# Mutating a minibinder against OpuCA

The target is the bacterial carnitine transport ATP-binding protein OpuCA.

Target sequence: MSFVEIQNLTFSYSGTSNIIDNFSFCMDKGEIVGILGPSGRGKSTLLRLIAGLESPLKGSIVISGKTVLDAATYIPPEKRSVGMVFQDYALFPHLNVSKNIQFGLHRLSGSERAKRVQEMLELVQLRDYEKRYPHELSGGQQQRVALARALAPQPIILLMDEPFSNLDADLKEHIRGELGNILRKAGITCLFVTHDQRDVEAICDRVFTMV

Starting minibinder: QSRFDYDAFVNSDKDEESRKFKIKYLMQQFEQVLLDFDEDDEDDDDDDDDDDEIRELMKEMLEFFKEYFKKLAEKQQ

This is the structural model for those sequences.
Amino acid sequence: MSFVEIQNLTFSYSGTSNIIDNFSFCMDKGEIVGILGPSGRGKSTLLRLIAGLESPLKGSIVISGKTVLDAATYIPPEKRSVGMVFQDYALFPHLNVSKNIQFGLHRLSGSERAKRVQEMLELVQLRDYEKRYPHELSGGQQQRVALARALAPQPIILLMDEPFSNLDADLKEHIRGELGNILRKAGITCLFVTHDQRDVEAICDRVFTMV
Amino acid sequence: QSRFDYDAFVNSDKDEESRKFKIKYLMQQFEQVLLDFDEDDEDDDDDDDDDDEIRELMKEMLEFFKEYFKKLAEKQQ
């Protein structure tokens, strides 16, 4: 049984041709899937639709057996339990690592938040960095903080938008390996978009090519 | 004024659609978190300055993001 089911998703901006046209896709729980394709082919738009930040012309999206979108249903983004890692990581520069990671944990008690932050720092191997600020981190370390922040609330799916585009080529191979290991340790269902085949080869269980 | 460098945060994305995506996502997350803080009847006796700092940051960032979209709408008149 598929964990994510997207059926006949169609989207365009008003007055334009369809950016996404009758798109169908599925993935299993715990699978790491990469959407591969050139820039401008709707990869980031697909993530926006899954996250609930755009509304399609037609189609449906089901995650973990729950319809988040169809002709009659729209679940808003904050209620979809979707984690996001943005291309620029979007860390809050005046908050340290610990505060960045706990940023969505407002419903936990202080002791529960502290415990969760330590679990995330262990997962991403940044235990000694909790008081550091984003400008004191390498690009790979910033990615790991963004990942920890996204995983801390225990989302049902993690979406990543071009996670390697802003990294120097010399660093990409190592950081790909680190990301893959962290995602597999977390057991998270993950969908990410990229234009670089080496990203999908290094990390993904499966690739879907978008033309 | 604000400790948050809004120009650096907004301009970290190279294209406008990615920027709008990031900001819209964060606004919706922040609005829900702030609503939860206001409606929480639980005793917040953790006495955690991090909560106050994070709450004030969310309010500050949300105001900036609202102004961002307000100015964007004015340009499209």
């Amino acid at each position: 049984m598929s964990f994510v089911e997207i059926q006949n998703l169609t989207f365009s901006y008003s007055g334009t041709s369809n950016i996404i046209d009758n798109f169908s896709f599925c993935m299993d729980k715990g699978e790491i899937v990469g959407i591969l394709g050139p820039s401008g082919r709707g990869k980031s738009t697909l993530l926006r639709l899954i996250a609930g930040l755009e509304s399609p012309l037609k189609g449906s999206i089901v995650i973990s057996g729950k319809t988040v979108l169809d002709a009659a249903t729209y679940i808003p983004p904050e209620k979809r339990s979707v984690g996001m890692v943005f291309q620029d990581y979007a860390l809050f520069p005046h908050l340290n690592v610990s505060k960045n990671i706990q940023f969505g944990l407002h419903r936990l008690s202080g002791s529960e938040r502290a415990k969760r932050v330590q679990e995330m720092l262990e997962l991403v191997q940044l235990r000694d960095y909790e008081k550091r600020y984003p400008h004191e981190l390498s690009g790979g370390q910033q990615q790991r903080v963004a990942l920890a922040r996204a995983l801390a609330p225990q989302p049902i799916i993690l979406l990543m938008d071009e996670p390697f585009s802003n990294l120097d080529a010399d660093l990409k191979e190592h950081i790909r390996g680190e990301l893959g290991n962290i995602l597999r340790k977390a057991g998270i269902t993950c969908l990410f978009v990229t234009h670089d085949q080496r990203d999908v080869e290094a990390i993904c269980d499966r690739v879907f090519t978008m033309v | 004024q604000s400790r948050f460098d809004y120009d650096a945060f907004v301009n970290s994305d190279k294209d406008e659609e990615s920027r709008k995506f990031k900001i819209k996502y964060l606004m919706q997350q922040f609005e829900q978190v702030l609503l939860d803080f206001d409606e929480d009847d639980e005793d917040d006796d953790d006495d955690d300055d991090d909560d106050d700092e994070i709450r004030e940051l969310m309010k500050e960032m949300l105001e900036f993001f609202k102004e961002y979209f307000k100015k964007l709408a004015e340009k499209q008149q």

All structures and binding outcomes here are computed predictions, not measurements.

1. Problem: Identify the predicted effect of R3E+F4M+S18A on the starting binder, our first baseline.

Solution: Predicted binding is unaffected, so the baseline stays. In the binder's first helix, Glu3 loses arginine's faint touch on target His94, while Met4 keeps phenylalanine's contact with His94 but loses Pro93. In the second helix, Ala18 only grazes target Arg48, as serine did.

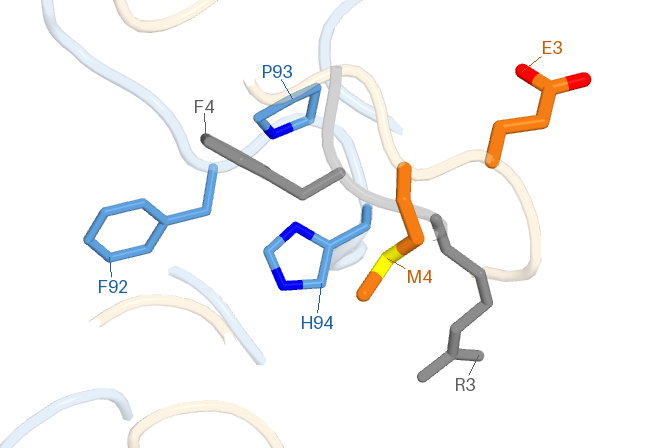
F4M and R3E beside target Phe92, Pro93 and His94, with old side chains gray, new ones orange and target residues blue. Throughout, dashed lines are the polar contacts of just the one model drawn; the text counts only contacts that most of the models share.

2. Problem: Which is predicted to bind more tightly, the F21I+D36R+F37Y mutant or the baseline?

Solution: The baseline, which is kept. The mutant cannot be placed reliably, so only the old contacts are known. In the second helix, Phe21 rests against target Leu47, Arg48, Leu53 and Met84, Asp36 forms a salt bridge with target Arg107, and Phe37 meets target His106. Losing the ring at 21 or reversing the charge at 36 could each be costly.

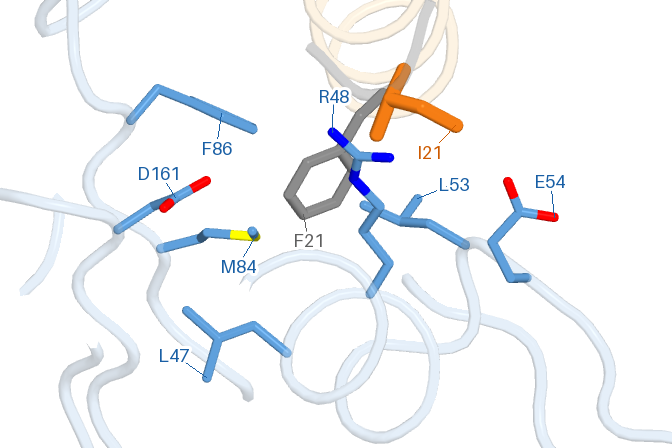
F21I among target Leu47, Arg48, Leu53 and Met84.

3. Problem: Is the F21Y+Q32K mutant expected to bind more tightly than the baseline?

Solution: No, predicted binding is essentially unchanged, and the baseline stays. Tyr21 keeps target Arg48 and Leu53, trading Leu47 and Met84 for a hydrogen bond to Glu54. The polar gain may offset the lost hydrophobic contact. Lys32 lies against target Glu78, as glutamine did.

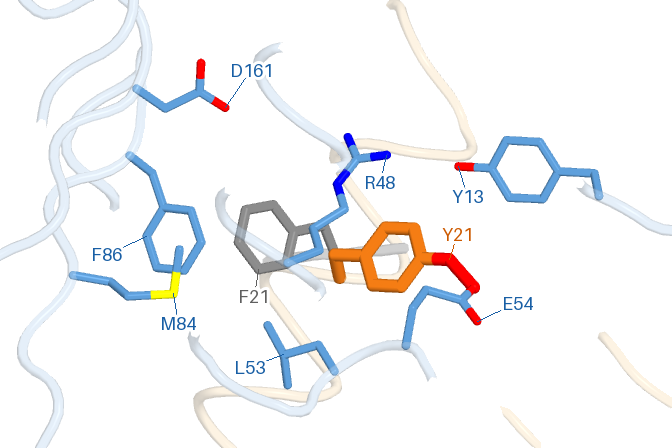
F21Y with target Arg48, Leu53, Glu54 and Met84.

4. Problem: What does Q28H+V33I do to predicted binding?

Solution: It strengthens it, and this mutant becomes the baseline. In the second helix, His28 keeps glutamine's contact with target Pro77 and adds a hydrogen bond to Glu78. Ile33 meets target His106, as valine did, and binder Glu39 gains a salt bridge with target Arg107. The added polar pairings plausibly help, though neither mutation is tested alone.

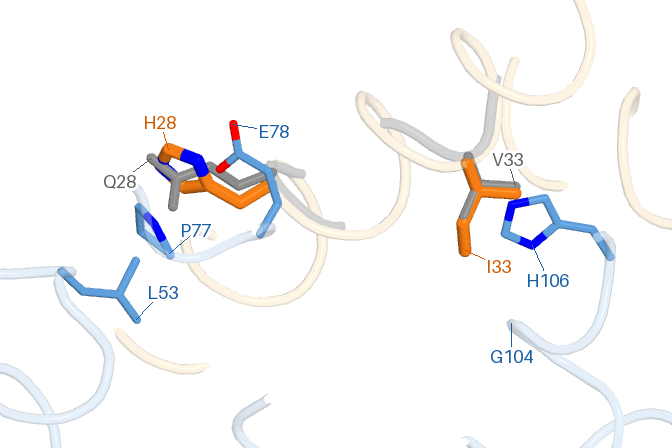
Q28H and V33I near target Pro77, Glu78 and His106.

5. Problem: Compare Y25M+Q32N with the baseline: which has the tighter predicted binding?

Solution: The baseline does, and it stays. Tyr25, in the second helix, covers target Leu53, Met84 and Phe86 and hydrogen-bonds to the Val82 backbone. Methionine reaches Ala51 but loses Met84 and that bond, suggesting a poorer fit than the ring. Asn32 still meets target Glu78, while binder Glu39 loses its salt bridge.

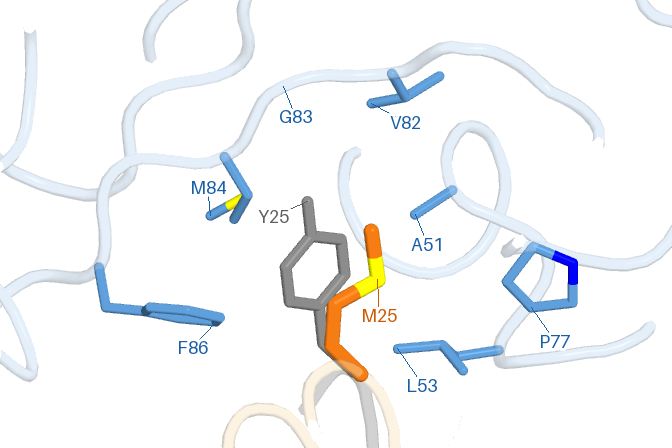
Y25M among target Ala51, Leu53, Val82, Met84 and Phe86.

6. Problem: Does S18H+K22R+E39R tighten predicted binding?

Solution: No, it weakens it, and the mutations are dropped. All lie in the second helix. His18 only brushes target Ser44, Arg48, Gln87 and Asp161, and Arg22 keeps lysine's salt bridge with target Asp88. Arg39 loses glutamate's bridge to target Arg107, as like charges would suggest. Binder Ile54 also loses target Gln102.

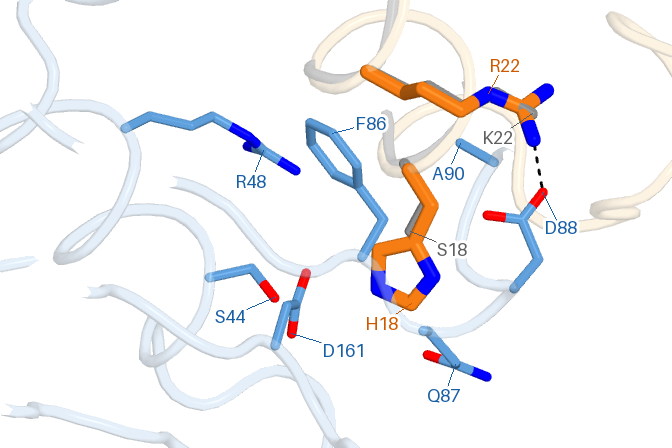
K22R and S18H near target Arg48, Phe86, Gln87 and Asp88.

7. Problem: Identify the impact of K22R+K24R on computed binding strength.

Solution: Computed strength falls, so the baseline stays. Arg22 retains target Phe86, Ala90 and the Asp88 salt bridge, and Arg24, like lysine, hardly reaches target Leu53. Binder Ile54 again loses target Gln102. The contacts offer little explanation, but the shared K22R casts suspicion on arginine's bulkier tip.

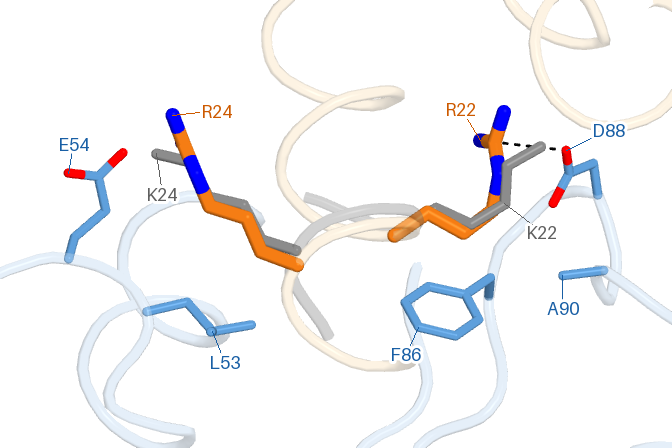
K22R and K24R with target Leu53, Phe86, Asp88 and Ala90.

8. Problem: Which should bind more tightly in the model, E17R+F37V or the baseline?

Solution: Neither; they look equivalent, and the baseline stays. Early in the second helix, Glu17 pairs with target Arg48 but sits near the like-charged Glu54. Arginine exchanges both for contact with target Tyr13, perhaps an even trade. Val37 still reaches target His106, so a ring seems unnecessary there. Binder Glu39 loses its salt bridge without evident cost.

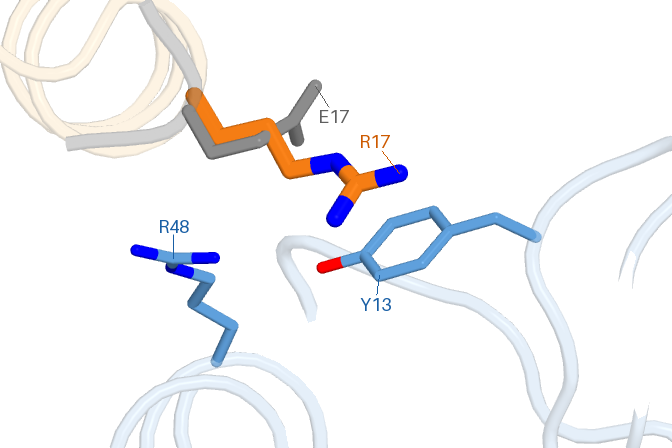
E17R beside target Tyr13 and Arg48.

9. Problem: Is E17Q+F21V+D36Y predicted to bind more tightly than the baseline?

Solution: No, it is predicted to be weaker and is dropped. Gln17 exchanges the Arg48 salt bridge for target Tyr13 and a hydrogen bond to Glu54. Val21 keeps only target Arg48, apparently too short for the hydrophobic patch. Tyr36 touches target His106 and Arg107 without aspartate's hydrogen bond or salt bridge. Binder Phe37 and Glu39 also lose their contacts.

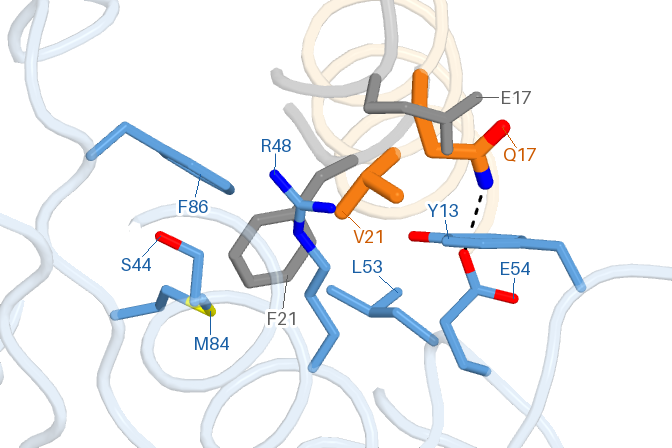
F21V and E17Q near target Tyr13, Arg48, Leu53, Glu54 and Met84.

10. Problem: How does R3Y+F4M+F30Y affect predicted binding?

Solution: It weakens it, and the baseline stays. Binder residues 3 and 4 both lose backbone hydrogen bonds to target His94, and Met4 also loses Phe92. Tyr30, in the second helix, keeps phenylalanine's contacts with target Phe92 and Phe103, where a hydroxyl may be unwelcome. F4M was tolerated earlier, which points tentatively to the tyrosines.

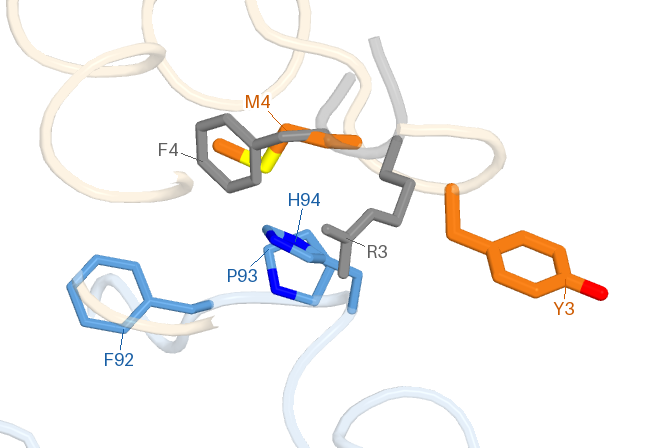
F4M and R3Y beside target Phe92, Pro93 and His94.

11. Problem: Compare F9Y+Y25N with the baseline: which do the predictions favor?

Solution: The baseline, by a wide margin, so it stays. No dependable complex emerges for the mutant. Phe9, in the first helix, normally lies against target Ala90 and Phe92, and tyrosine brings a polar group to that nonpolar spot. Asn25 is probably too small and polar to replace the ring over target Leu53, Met84 and Phe86.

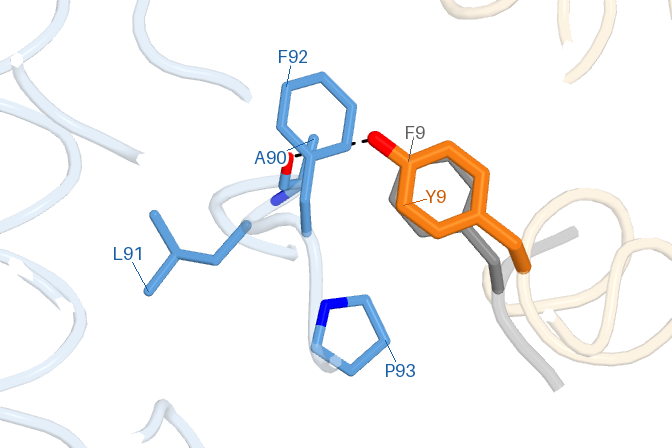
F9Y with target Ala90, Leu91, Phe92 and Pro93.

12. Problem: Is D13A+L57M expected to bind more tightly than the baseline?

Solution: Yes, predicted binding is tighter, and this is the new baseline. In the loop after the first helix, Ala13 removes a negative charge beside target Asp88 and hydrogen-bonds to it through the backbone. In the third helix, Met57 extends leucine's contact with target Leu95 to Phe92 and His94. Binder Phe9, Glu17 and Ile33 gain target Pro93, Tyr13 and Phe103, respectively. Less repulsion and fuller packing may both contribute.

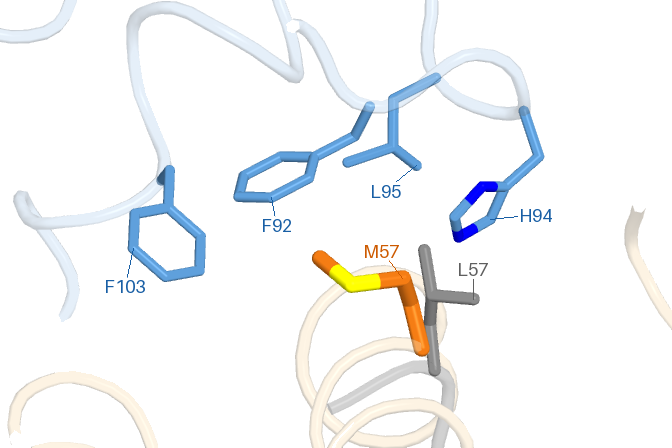
L57M among target Phe92, His94, Leu95 and Phe103.

13. Problem: Identify the predicted effect of D5Y+Y25W.

Solution: Predicted binding is unaffected, and the baseline stays. Tyr5, in the first helix, reaches target Pro93 and His94, where aspartate made no lasting contact. Trp25 keeps tyrosine's hydrophobic partners and adds target Ala51 and Pro77, but loses the Val82 hydrogen bond. Binder Gln29 gains target Glu78 while Glu17 loses its bond to target Tyr13, so gains and losses may cancel.

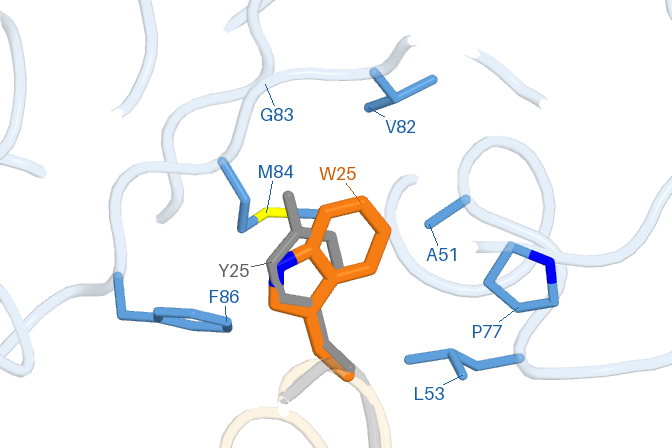
Y25W among target Ala51, Leu53, Pro77, Val82, Met84 and Phe86.

14. Problem: Which is predicted to bind more tightly, F21R+D36E or the baseline?

Solution: The baseline, by far, and it stays. Arg21 abandons target Leu47, Leu53, Met84 and Phe86 and puts a positive charge beside Arg48. Glu36 preserves the hydrogen bond to target His106 and the bridge to Arg107, making position 21 the likelier cause. Binder Glu17, Asp48 and Asp50 also lose polar contacts.

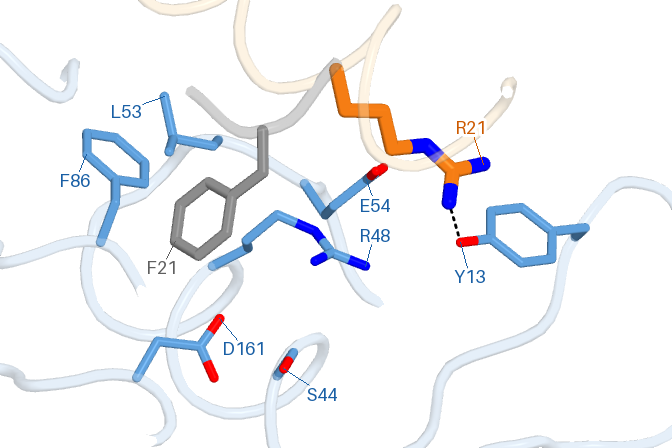
F21R with target Arg48, Leu53 and Phe86.

15. Problem: Does Q32N+M57H tighten computed binding?

Solution: No, computed binding is much the same, so the baseline stays. Asn32 keeps target Glu78 and adds a hydrogen bond to Lys79. His57 keeps target His94 and Leu95 but loses Phe92, and other contacts shift both ways. Tolerance of Q32N here suggests that Y25M caused the loss in mutant 5.

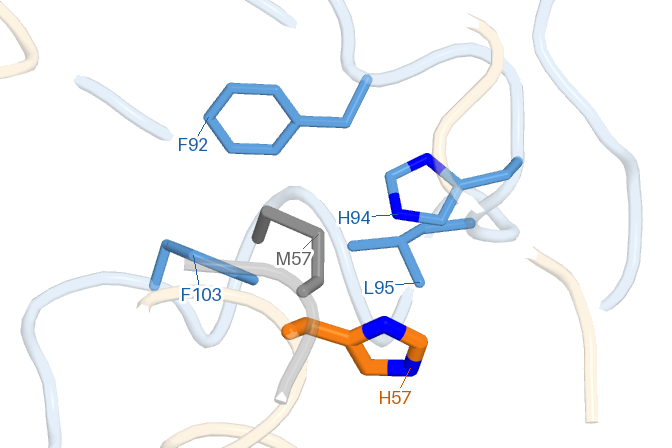
M57H beside target Phe92, His94 and Leu95.

16. Problem: What does D5Y+L26F+F37Y do to predicted binding?

Solution: It strengthens it, and this mutant becomes the baseline. In the second helix, Leu26 touches only target Phe92, whereas phenylalanine also reaches Phe86, Ala90, Phe103 and Arg149. Tyr5 again meets target Pro93 and His94, and Tyr37 retains His106. Binder Tyr6 gains target His94 as Phe4 loses it, and Phe9 adds Leu91. Filling the aromatic hollow at 26 is the likeliest benefit, though that mutation is not isolated.

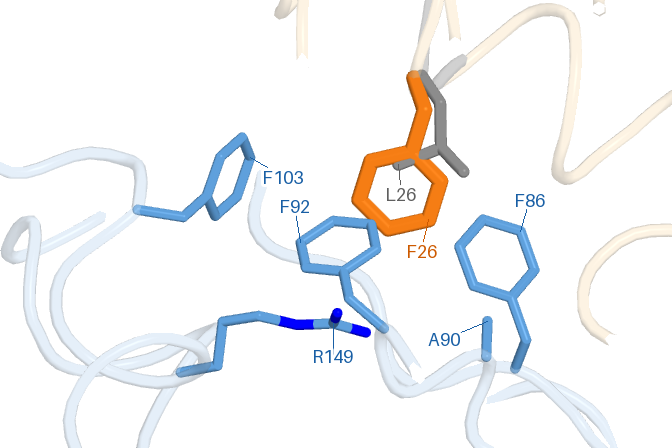
L26F among target Phe86, Ala90, Phe92, Phe103 and Arg149.

17. Problem: Compare A8E+E17D+Y25W with the baseline: which has the tighter predicted binding?

Solution: Neither, so the baseline stays. Glu8, in the first helix, makes a new contact with target Pro93. Asp17 turns glutamate's faint contacts into a salt bridge with target Arg41 and a backbone hydrogen bond to Arg48. Trp25 again gains target Ala51 and loses the Val82 hydrogen bond. Extra contacts need not bring a predicted gain.

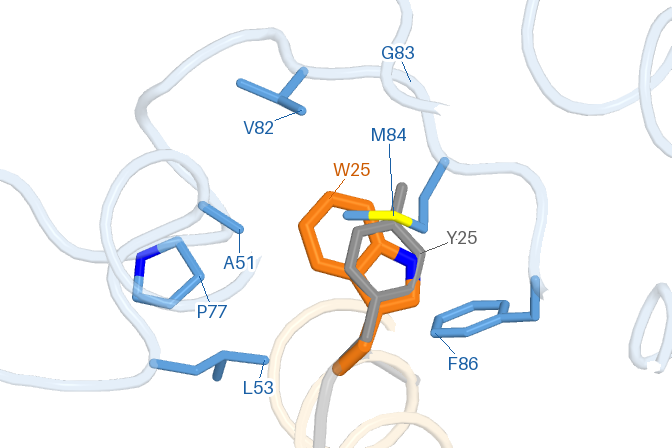
Y25W with target Ala51, Leu53, Val82, Met84 and Phe86.

18. Problem: Is Y25D+Q29E+D50Y expected to bind more tightly than the baseline?

Solution: No, predicted binding is far weaker, and the mutant is dropped. Its position on the target is uncertain. Asp25 swaps a ring for a charge at the hydrophobic patch, probably the main harm. Glu29 may be repelled by target Glu78, which glutamine skims. Tyr50 replaces a third-helix aspartate lying against target Lys99.

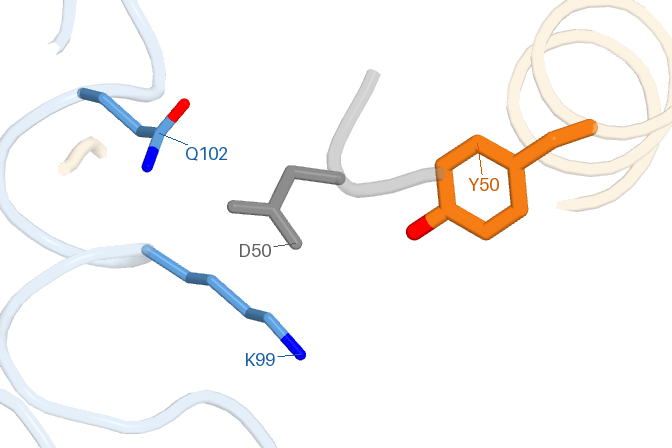
D50Y near target Lys99 and Gln102, with the mutant laid onto the earlier design's pose.

The best design is mutant 16, carrying D5Y+D13A+L26F+Q28H+V33I+F37Y+L57M. It is predicted to bind far more strongly than the starting binder, with a confidently modelled interface.

Final sequence: QSRFYYDAFVNSAKDEESRKFKIKYFMHQFEQILLDYDEDDEDDDDDDDDDDEIREMMKEMLEFFKEYFKKLAEKQQ

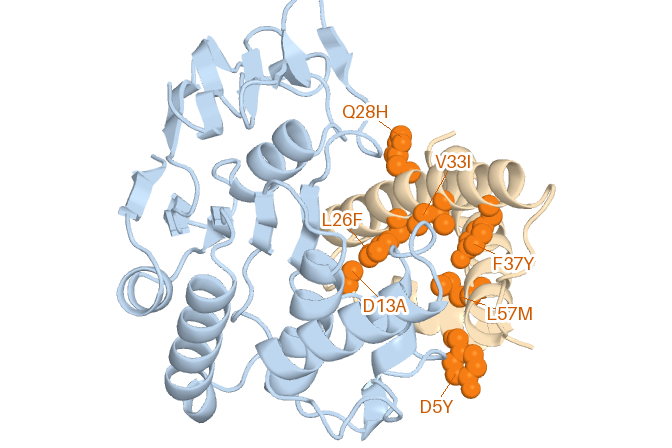
The whole final complex, with the target pale blue, the binder pale orange and side chains that differ from the start as orange spheres.

The predictions favor an aromatic core centered on the binder's second helix. Positions 21 and 25 want rings over target Leu53, Met84 and Phe86: phenylalanine or tyrosine at 21, and tyrosine or tryptophan at 25. Phe9, Phe26 and Phe30 surround target Phe92, while Ile33, Ile54, Met57, Met58 and Met61 extend the nonpolar cover across target Phe92, Leu95 and Phe103.

Around that core, the favored design matches polar partners. Binder Lys22 pairs with target Asp88, beside an uncharged Ala13. Binder His28 bonds to target Glu78, and binder Asp36, Asp51 and Glu53 pair with target Arg107, Arg113 and Lys99, respectively. Binder positions 17, 32 and 37 appear more forgiving.

The predictions argue against nonaromatic residues at 21 or 25, especially charged ones, and against arginine at 22. They also hint against losing the acid at 36 or adding hydroxyls at 9 and 30. Every mutant combines several mutations, so these preferences remain inferences.